# Reading the interface between a minibinder and a gamma-glutamylcyclotransferase family protein

The starting design is a 70-residue, three-helix minibinder that lies against a gamma-glutamylcyclotransferase family protein from an unclassified Catenovulum, mainly through its second helix. All structures here are computed, so read every effect on binding as a prediction, not a measurement.

Target sequence: MTNIFTYGSLMYAPVWQTIVAGNYHSEPACLDGFIRYGVKNEEYPVVKPNPQAQTQGLIYFNVNSQDLTRLDIFEGEYYQRQTKNLVLAKGETIQADCYILKPDYYDISDNLDWSIQKFEQVGLQNFLAKYNGFNAIQSQ

Starting binder: MLSREEIIEGMRKAAALVREKLDRAEFKAAYFVLVAYLDLLEQAPPDLRPEYERQFQELIAEAREAERNH

Backbone model:
């Protein structure tokens, strides 16, 4: 059972529910000391260390080991899952695992702020259309 | 509830689709299909699980190697 902090596509139910089987409570949370950038030619972001930055996202609570395996598969080789302190909206601090861009792959980042607004308007639709593997298999 | 035959066909299609996505360097899409493969494996009758678990691990390793080297 592990808390998972998300800051990109996994914040959105249509994406999250495609990857995990369980139902989890979620709350807004802030990751201090990390900045959220886009990925070159992709719809999803990364986070990189930056002491002056903060990244807003969503914590999912008590994710089971089977769903953690699904998330680790989905995130692939560019990210490492690391435990960090997160600040909840009420000001409480809680630990959660975060998918942090590995230094060896920093060059995939476009180093531009990842726009939530652009993702909600266009990127999410493109992401769901491109990454629809389960429906393609099940449609038979 | 999927039948035995639907599970077998779904896994065959998923494996082929993973390889297609890897050939195109579409890694996120391949991982999406691999998550779906795992869902089918969890529904599989016990006699089918060893073979498909081995195939799943081979596909995961192939995908991760391809992404690392990209």
């Amino acid at each position: 059972m592990t808390n998972i902090f998300t800051y990109g596509s996994l914040m959105y139910a249509p994406v999250w529910q495609t990857i995990v089987a369980g139902n989890y409570h979620s709350e807004p949370a802030c990751l201090d000391g990390f900045i959220r950038y886009g990925v070159k030619n992709e719809e999803y972001p990364v986070v990189k260390p930056n002491p002056q930055a903060q990244t807003q996202g969503l914590i999912y609570f008590n994710v089971n080991s089977q769903d953690l395996t699904r998330l680790d598969i989905f995130e692939g080789e560019y990210y490492q899952r690391q435990t960090k302190n997160l600040v909840l909206a009420k000001g409480e601090t809680i630990q959660a695992d975060c998918y942090i861009l590995k230094p060896d792959y920093y060059d995939i980042s476009d180093n531009l702020d990842w726009s939530i607004q652009k993702f909600e308007q266009v990127g999410l639709q493109n992401f769901l259309a491109k990454y629809n593997g389960f429906n393609a298999i099940q449609s038979q | 509830m999927l039948s035995r035959e639907e599970i077998i066909e779904g896994m065959r299609k998923a494996a082929a689709l993973v390889r297609e996505k890897l050939d195109r360097a579409e890694f996120k899409a391949a991982y999406f299909v691999l998550v779906a493969y795992l869902d089918l494996l969890e529904q599989a009758p016990p006699d089918l699980r060893p073979e498909y678990e081995r195939q799943f691990q081979e596909l995961i390793a192939e995908a991760r190697e391809a992404e690392r080297n990209h």

Helix 2 lays Y31, F32 and V35 on a hydrophobic patch formed by the target's I19, I73, F74 and Y131. On either side, binder K28 pairs with target E75, and binder D39 and E42 with target R70. Helix 3 covers the target's I73 and reaches its G76–Y78 loop, while helix 1 touches the target's C-terminal end.

## The central patch and the binder's outskirts

The first variant combines F to Y at position 32 with E to R at position 67. Binder F32 rests on the target's T18, I19, F74 and Y131, while E67 lies against target E77 and Y78 and hydrogen-bonds to the E77 backbone. Predicted affinity decreases sharply. The tyrosine adds a hydrogen bond to target T18, but the arginine loses the backbone bond and forms no salt bridge. Crowding at 32 or the lost bond could be responsible.

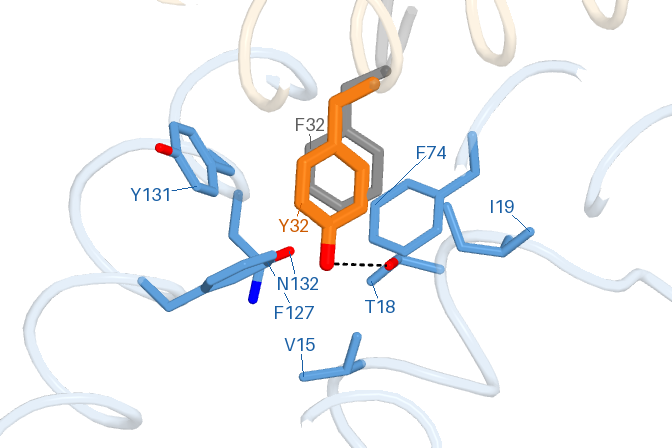
F to Y at position 32, old side chain gray and new orange, with target residues including T18, I19, F74 and Y131 in blue. Only one of the repeated predictions is pictured each time, with dashes for its possible hydrogen bonds; the text counts only contacts that most of the models share.

Next is E to D at position 53, a helix 3 residue with no lasting target contact. The mutation is predicted to be harmless, though it is not kept. The shorter acid also stays clear of the target.

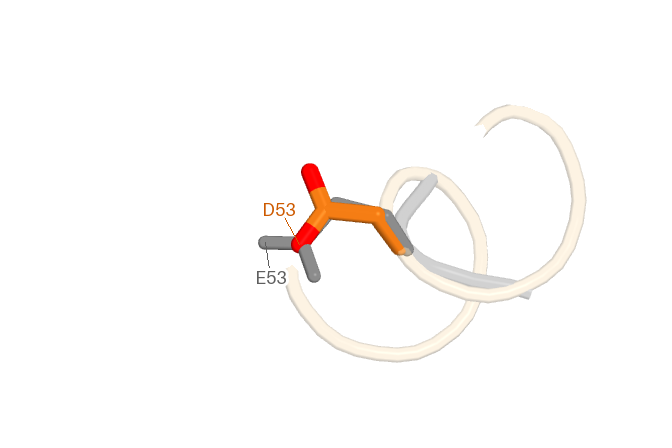
E to D at position 53, with no target residue near enough to show.

L to T at position 2 alters the binder's N-terminal loop, which makes no steady contact either. The variant scores level with the starting design, which stays in place. Threonine finds no partner, so the position probably contributes little.

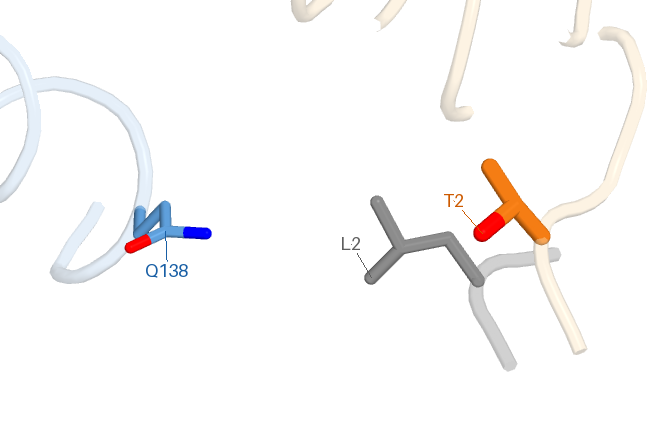
L to T at position 2, with target Q138.

V to Y at position 35 comes with E to W at position 42. The valine nestles among the target's I19, R70 and I73, and the glutamate pairs with R70. This variant scores far below the start. The model cannot place the binder confidently, so there are no new contacts to read. An aromatic ring may not fit the valine's niche, but the tryptophan could also be at fault.

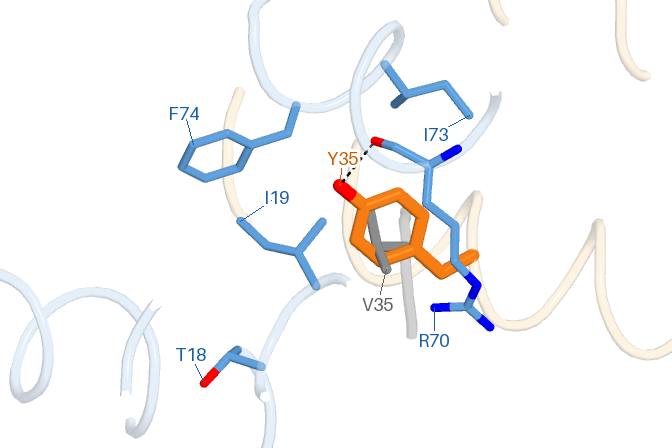
V to Y at position 35, among target T18, I19, R70, I73 and F74.

V to T at position 18 changes a helix 1 residue that stays off the target. Predicted affinity increases, and this becomes the running best. The threonine makes no steady contact itself, but neighboring binder L17 now meets target I137. A small shift of helix 1 is a possible explanation.

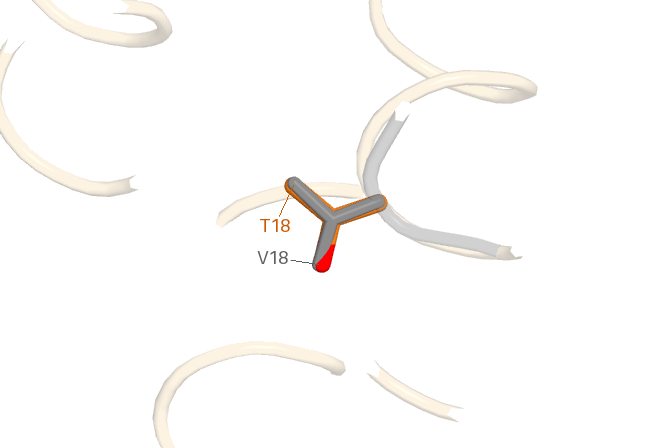
V to T at binder position 18, with no target residue close by.

## The target's E77 loop

E to Q at position 67 revisits the glutamate that lies on target E77 and Y78 and bonds to the E77 backbone. The change is predicted to be helpful and is carried forward. Glutamine keeps those contacts, although binder R64 loses its salt bridge to E77. The likely benefit is removing a negative charge beside an acidic target residue while preserving shape and hydrogen bonding.

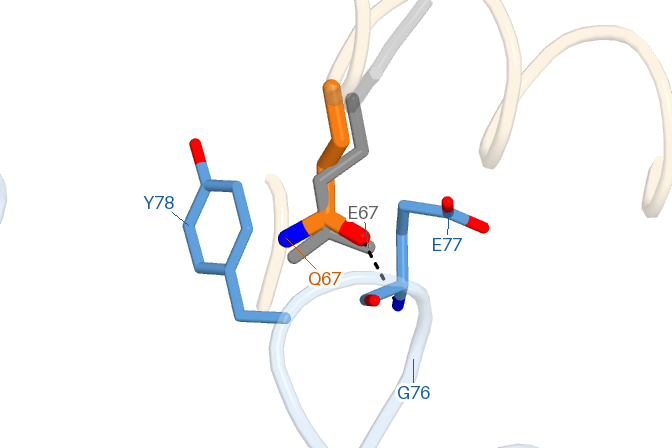
E to Q at position 67, beside target G76, E77 and Y78.

A to P at position 29, which touches target Y131, is paired with Q to I at position 67, on the E77 loop. The pair scores below the running best. Proline still touches Y131, and isoleucine reaches target Y105 but gives up the backbone bond. Binder K28 and Y31 gain backbone bonds of their own, to no net benefit. Proline may strain helix 2, though the two effects cannot be separated.

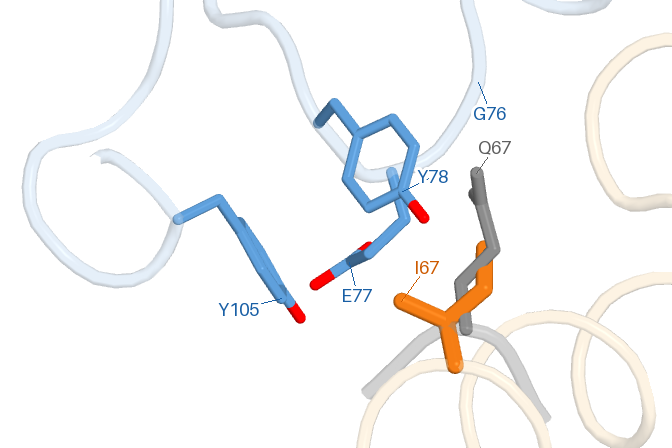
Q to I at position 67, with target G76, E77, Y78 and Y105.

Another variant makes Y to E at position 31 and Q to M at position 67. The tyrosine covers the target's I73, F74 and G76, and the glutamine bonds to the neighboring loop. Together they are predicted to be harmful. Glutamate retains only F74, methionine lacks the backbone bond, and binder K28 loses its salt bridge to target E75. An acid seems a poor substitute for a ring so near the target's own acids, though methionine may share the blame.

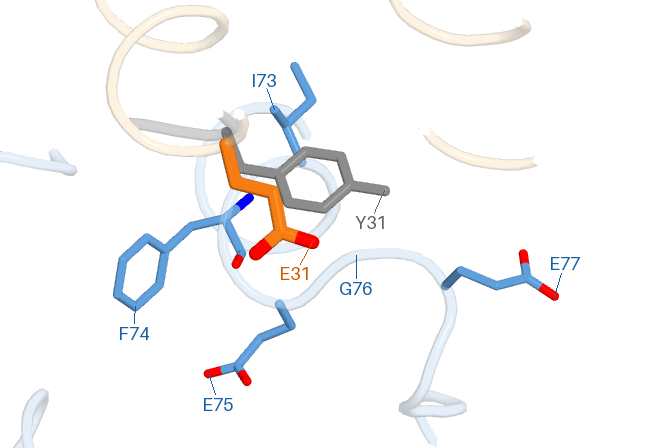
Y to E at position 31, facing the target stretch from I73 to E77.

## The charged rim and the patch beside it

L to F at position 17, which touches target I137, accompanies D to E at position 39, which pairs with target R70. Predicted affinity holds steady, and neither mutation is retained. The phenylalanine moves onto target F134, while the glutamate merely grazes T18, I19 and R70. Binder E42 also gains a hydrogen bond to target Q66. Gains and losses may cancel, or both may be minor.

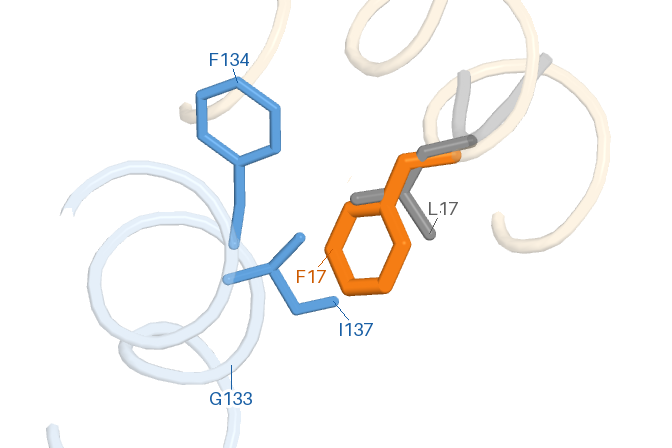
L to F at position 17, near target G133, F134 and I137.

R to K at position 68 replaces an arginine that leans on target E77 and forms a salt bridge with it. This is predicted to be harmless, with no gain to carry forward. Lysine still lies along E77 without the bridge, suggesting that a long, positive side chain is enough.

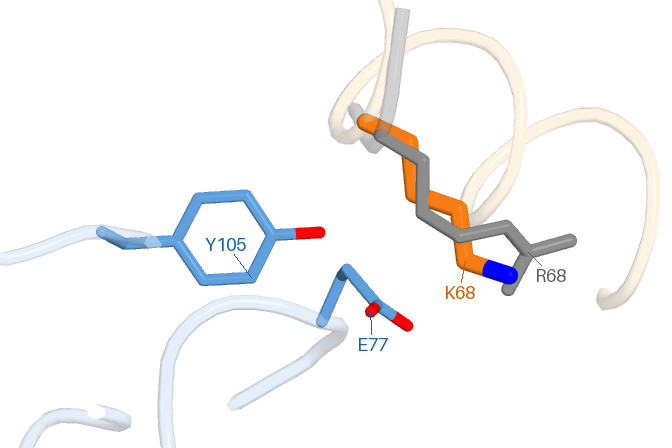
R to K at position 68, with target E77 and Y105.

D to G at position 39 removes the side chain of an aspartate paired with target R70. The variant scores alongside the running best and is set aside. Glycine has no steady contact, so that salt bridge seems to be worth little, perhaps because water competes for it.

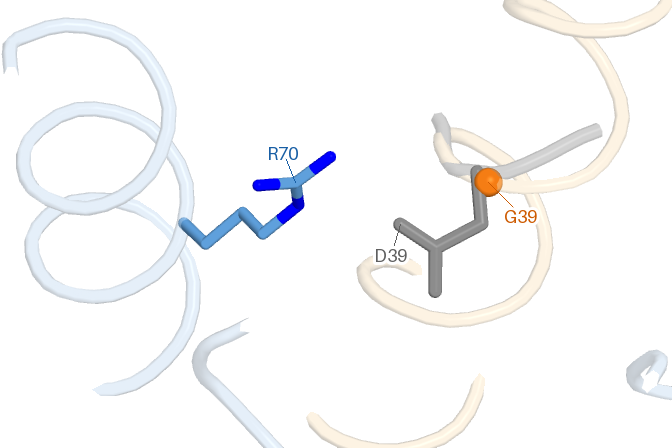
D to G at position 39, opposite target R70.

F to V at position 32 arrives with E to D at position 53. The phenylalanine spans target T18, I19, F74 and Y131, while the glutamate is off the interface. Predicted affinity increases, and both mutations join the running best. Valine touches only F74 and Y131, and the aspartate remains out of contact. Since the change at 53 was neutral alone, valine probably deserves the credit. A smaller side chain may let helix 2 settle more comfortably, which also fits the poor showing of the variant with tyrosine here.

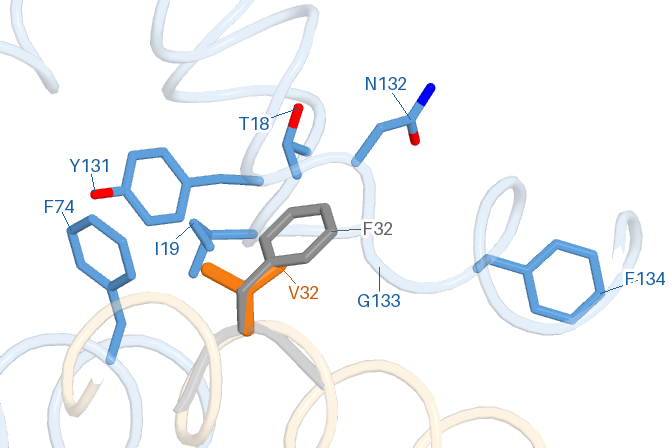
F to V at position 32, with target residues including T18, I19, F74 and Y131.

E to Q at position 42 neutralizes the binder's other partner for target R70. Predicted affinity is essentially unchanged, so the glutamate stays. Glutamine makes a hydrogen bond to R70 instead, and the charge appears dispensable.

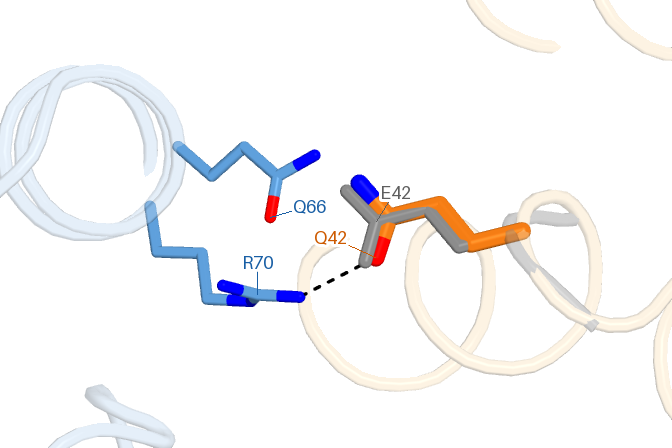
E to Q at position 42, with target Q66 and R70.

R to N at position 68 shortens and neutralizes the residue paired with target E77. The mutation is predicted to be harmful. Asparagine still touches E77 and adds a hydrogen bond to target Y105, but the salt bridge is gone. Lysine lost that bridge without penalty, so positive charge or length is more likely what counts.

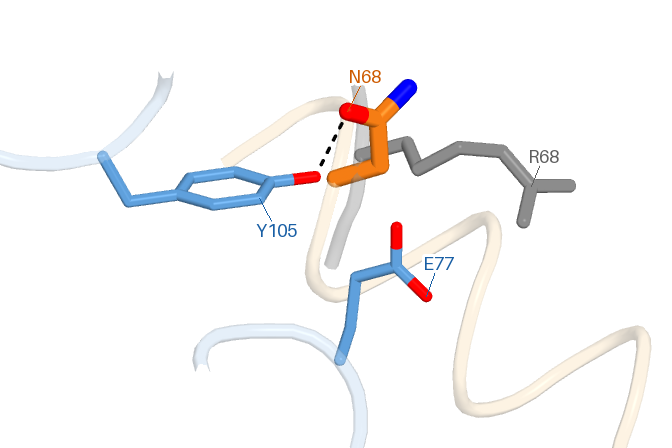
R to N at position 68, beside target E77 and Y105.

## The E77 loop, helix 1 and the R70 edge

Y to S at position 31 takes the ring off the target's I73, F74 and G76, while Q to F at position 67 replaces the amide bonded to the E77 backbone. Predicted affinity decreases steeply. Serine bonds to the I73 backbone but no longer reaches G76. Phenylalanine extends to target Y105 without the backbone bond, and binder R68 stops resting on E77. Lost coverage at 31 and excess bulk at 67 are both plausible causes.

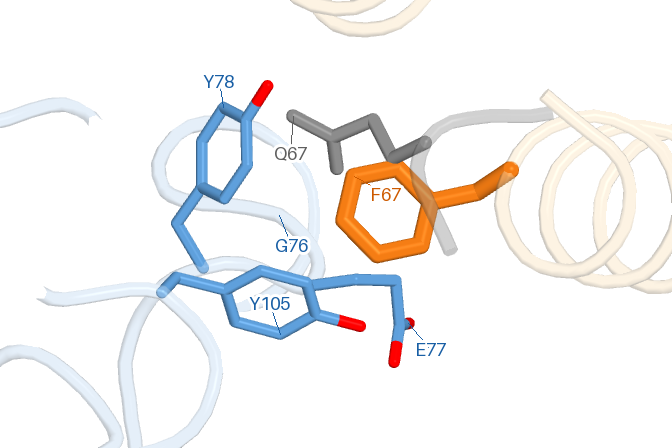
Q to F at position 67, against target G76, E77, Y78 and Y105.

A to I at position 14 enlarges a helix 1 residue that sits against target I137. It scores below the running best. Despite its size, isoleucine makes no steady target contact, which suggests that this close approach needs a small side chain.

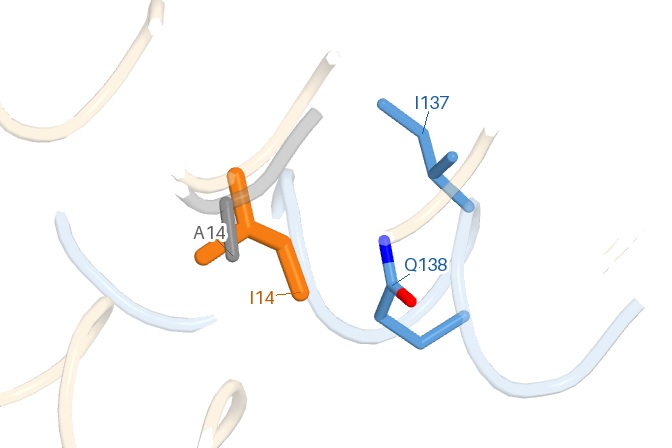
A to I at position 14, with target I137 and Q138.

E to R at position 42 reverses the charge paired with target R70, and Q to V at position 67 removes the amide on the E77 loop. The combination is predicted to be harmless and is not adopted. Arginine sits near the like-charged R70 but bonds to the target's Q66 backbone. Valine touches target E77, Y78 and Y105, while binder Y31 picks up a bond to the E77 backbone. These contacts may offset the losses, although a similar Y31 bond did not rescue the variant with isoleucine at 67 and proline at 29.

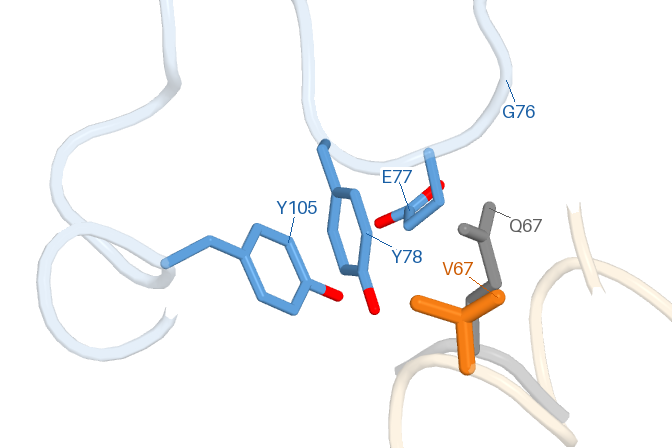
Q to V at position 67, with target G76, E77, Y78 and Y105.

D to N at position 39 swaps the acid facing target R70 for an amide. Predicted affinity stays about the same, and the aspartate remains. Asparagine hydrogen-bonds to R70, consistent with a position that tolerates even glycine.

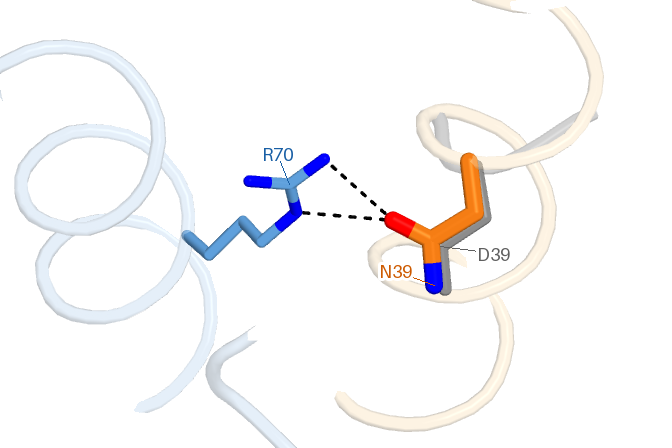
D to N at position 39, facing target R70.

Y to T at position 31 is combined with Q to H at position 67, replacing the ring on target I73, F74 and G76 and the amide on E77 and Y78. The variant scores far below the running best. Threonine bonds to the F74 backbone but leaves G76, while histidine touches G76 and keeps the E77 backbone bond. That bond is evidently insufficient. Every variant lacking the tyrosine fares worse, which points toward its ring, though each also changes position 67.

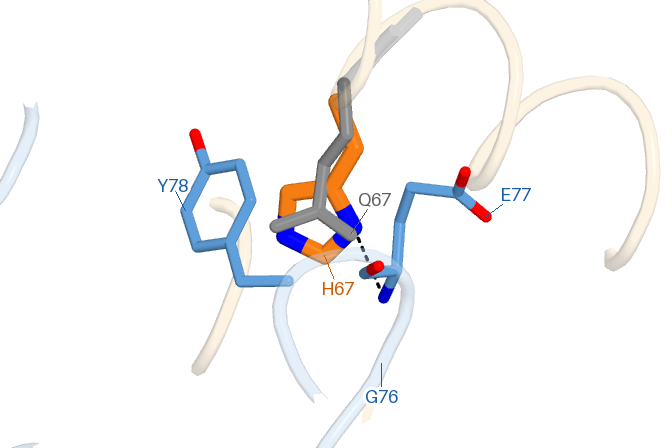
Q to H at position 67, next to target G76, E77 and Y78.

## What this target wants

The best design carries V to T at position 18, F to V at position 32, E to D at position 53 and E to Q at position 67. It scores far above the start, and its interface is confidently modeled.

Final binder: MLSREEIIEGMRKAAALTREKLDRAEFKAAYVVLVAYLDLLEQAPPDLRPEYDRQFQELIAEAREAQRNH

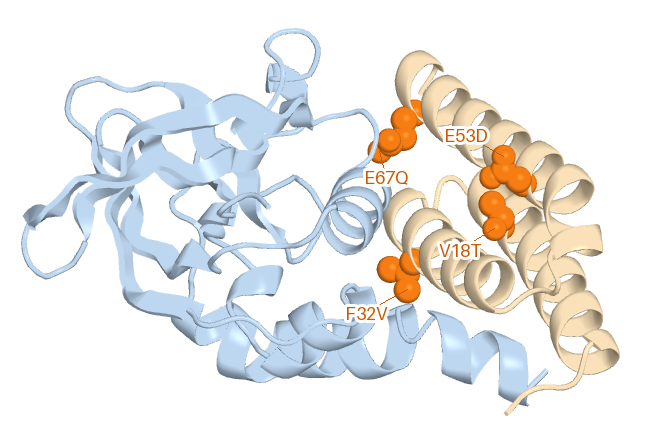
The final complex, with the target pale blue, the binder pale orange and the side chains that differ from the start as orange spheres.

On the target's hydrophobic patch, the predictions favor an aromatic ring at binder position 31 and compact nonpolar residues at 32 and 35, with the evidence for 31 and 35 coming only from paired mutations. Binder K28, F56 and I60 also meet this patch, but they are never varied. Position 14 does better small, and threonine is favored over valine at 18, apparently indirectly.

At the target's acidic E77 loop, the predictions prefer neutral glutamine to glutamate at binder position 67, and a long, positive residue at 68. Positions 39 and 42, facing target R70, are forgiving, and neither salt bridge appears essential alone.

The modeled results argue against added bulk at 14 or in the middle of helix 2, against trading Y31 for a small or acidic residue, and against a short, neutral side chain at 68. Several variants gain hydrogen bonds and still lose predicted affinity, so fit and local charge look like better guides than extra contacts.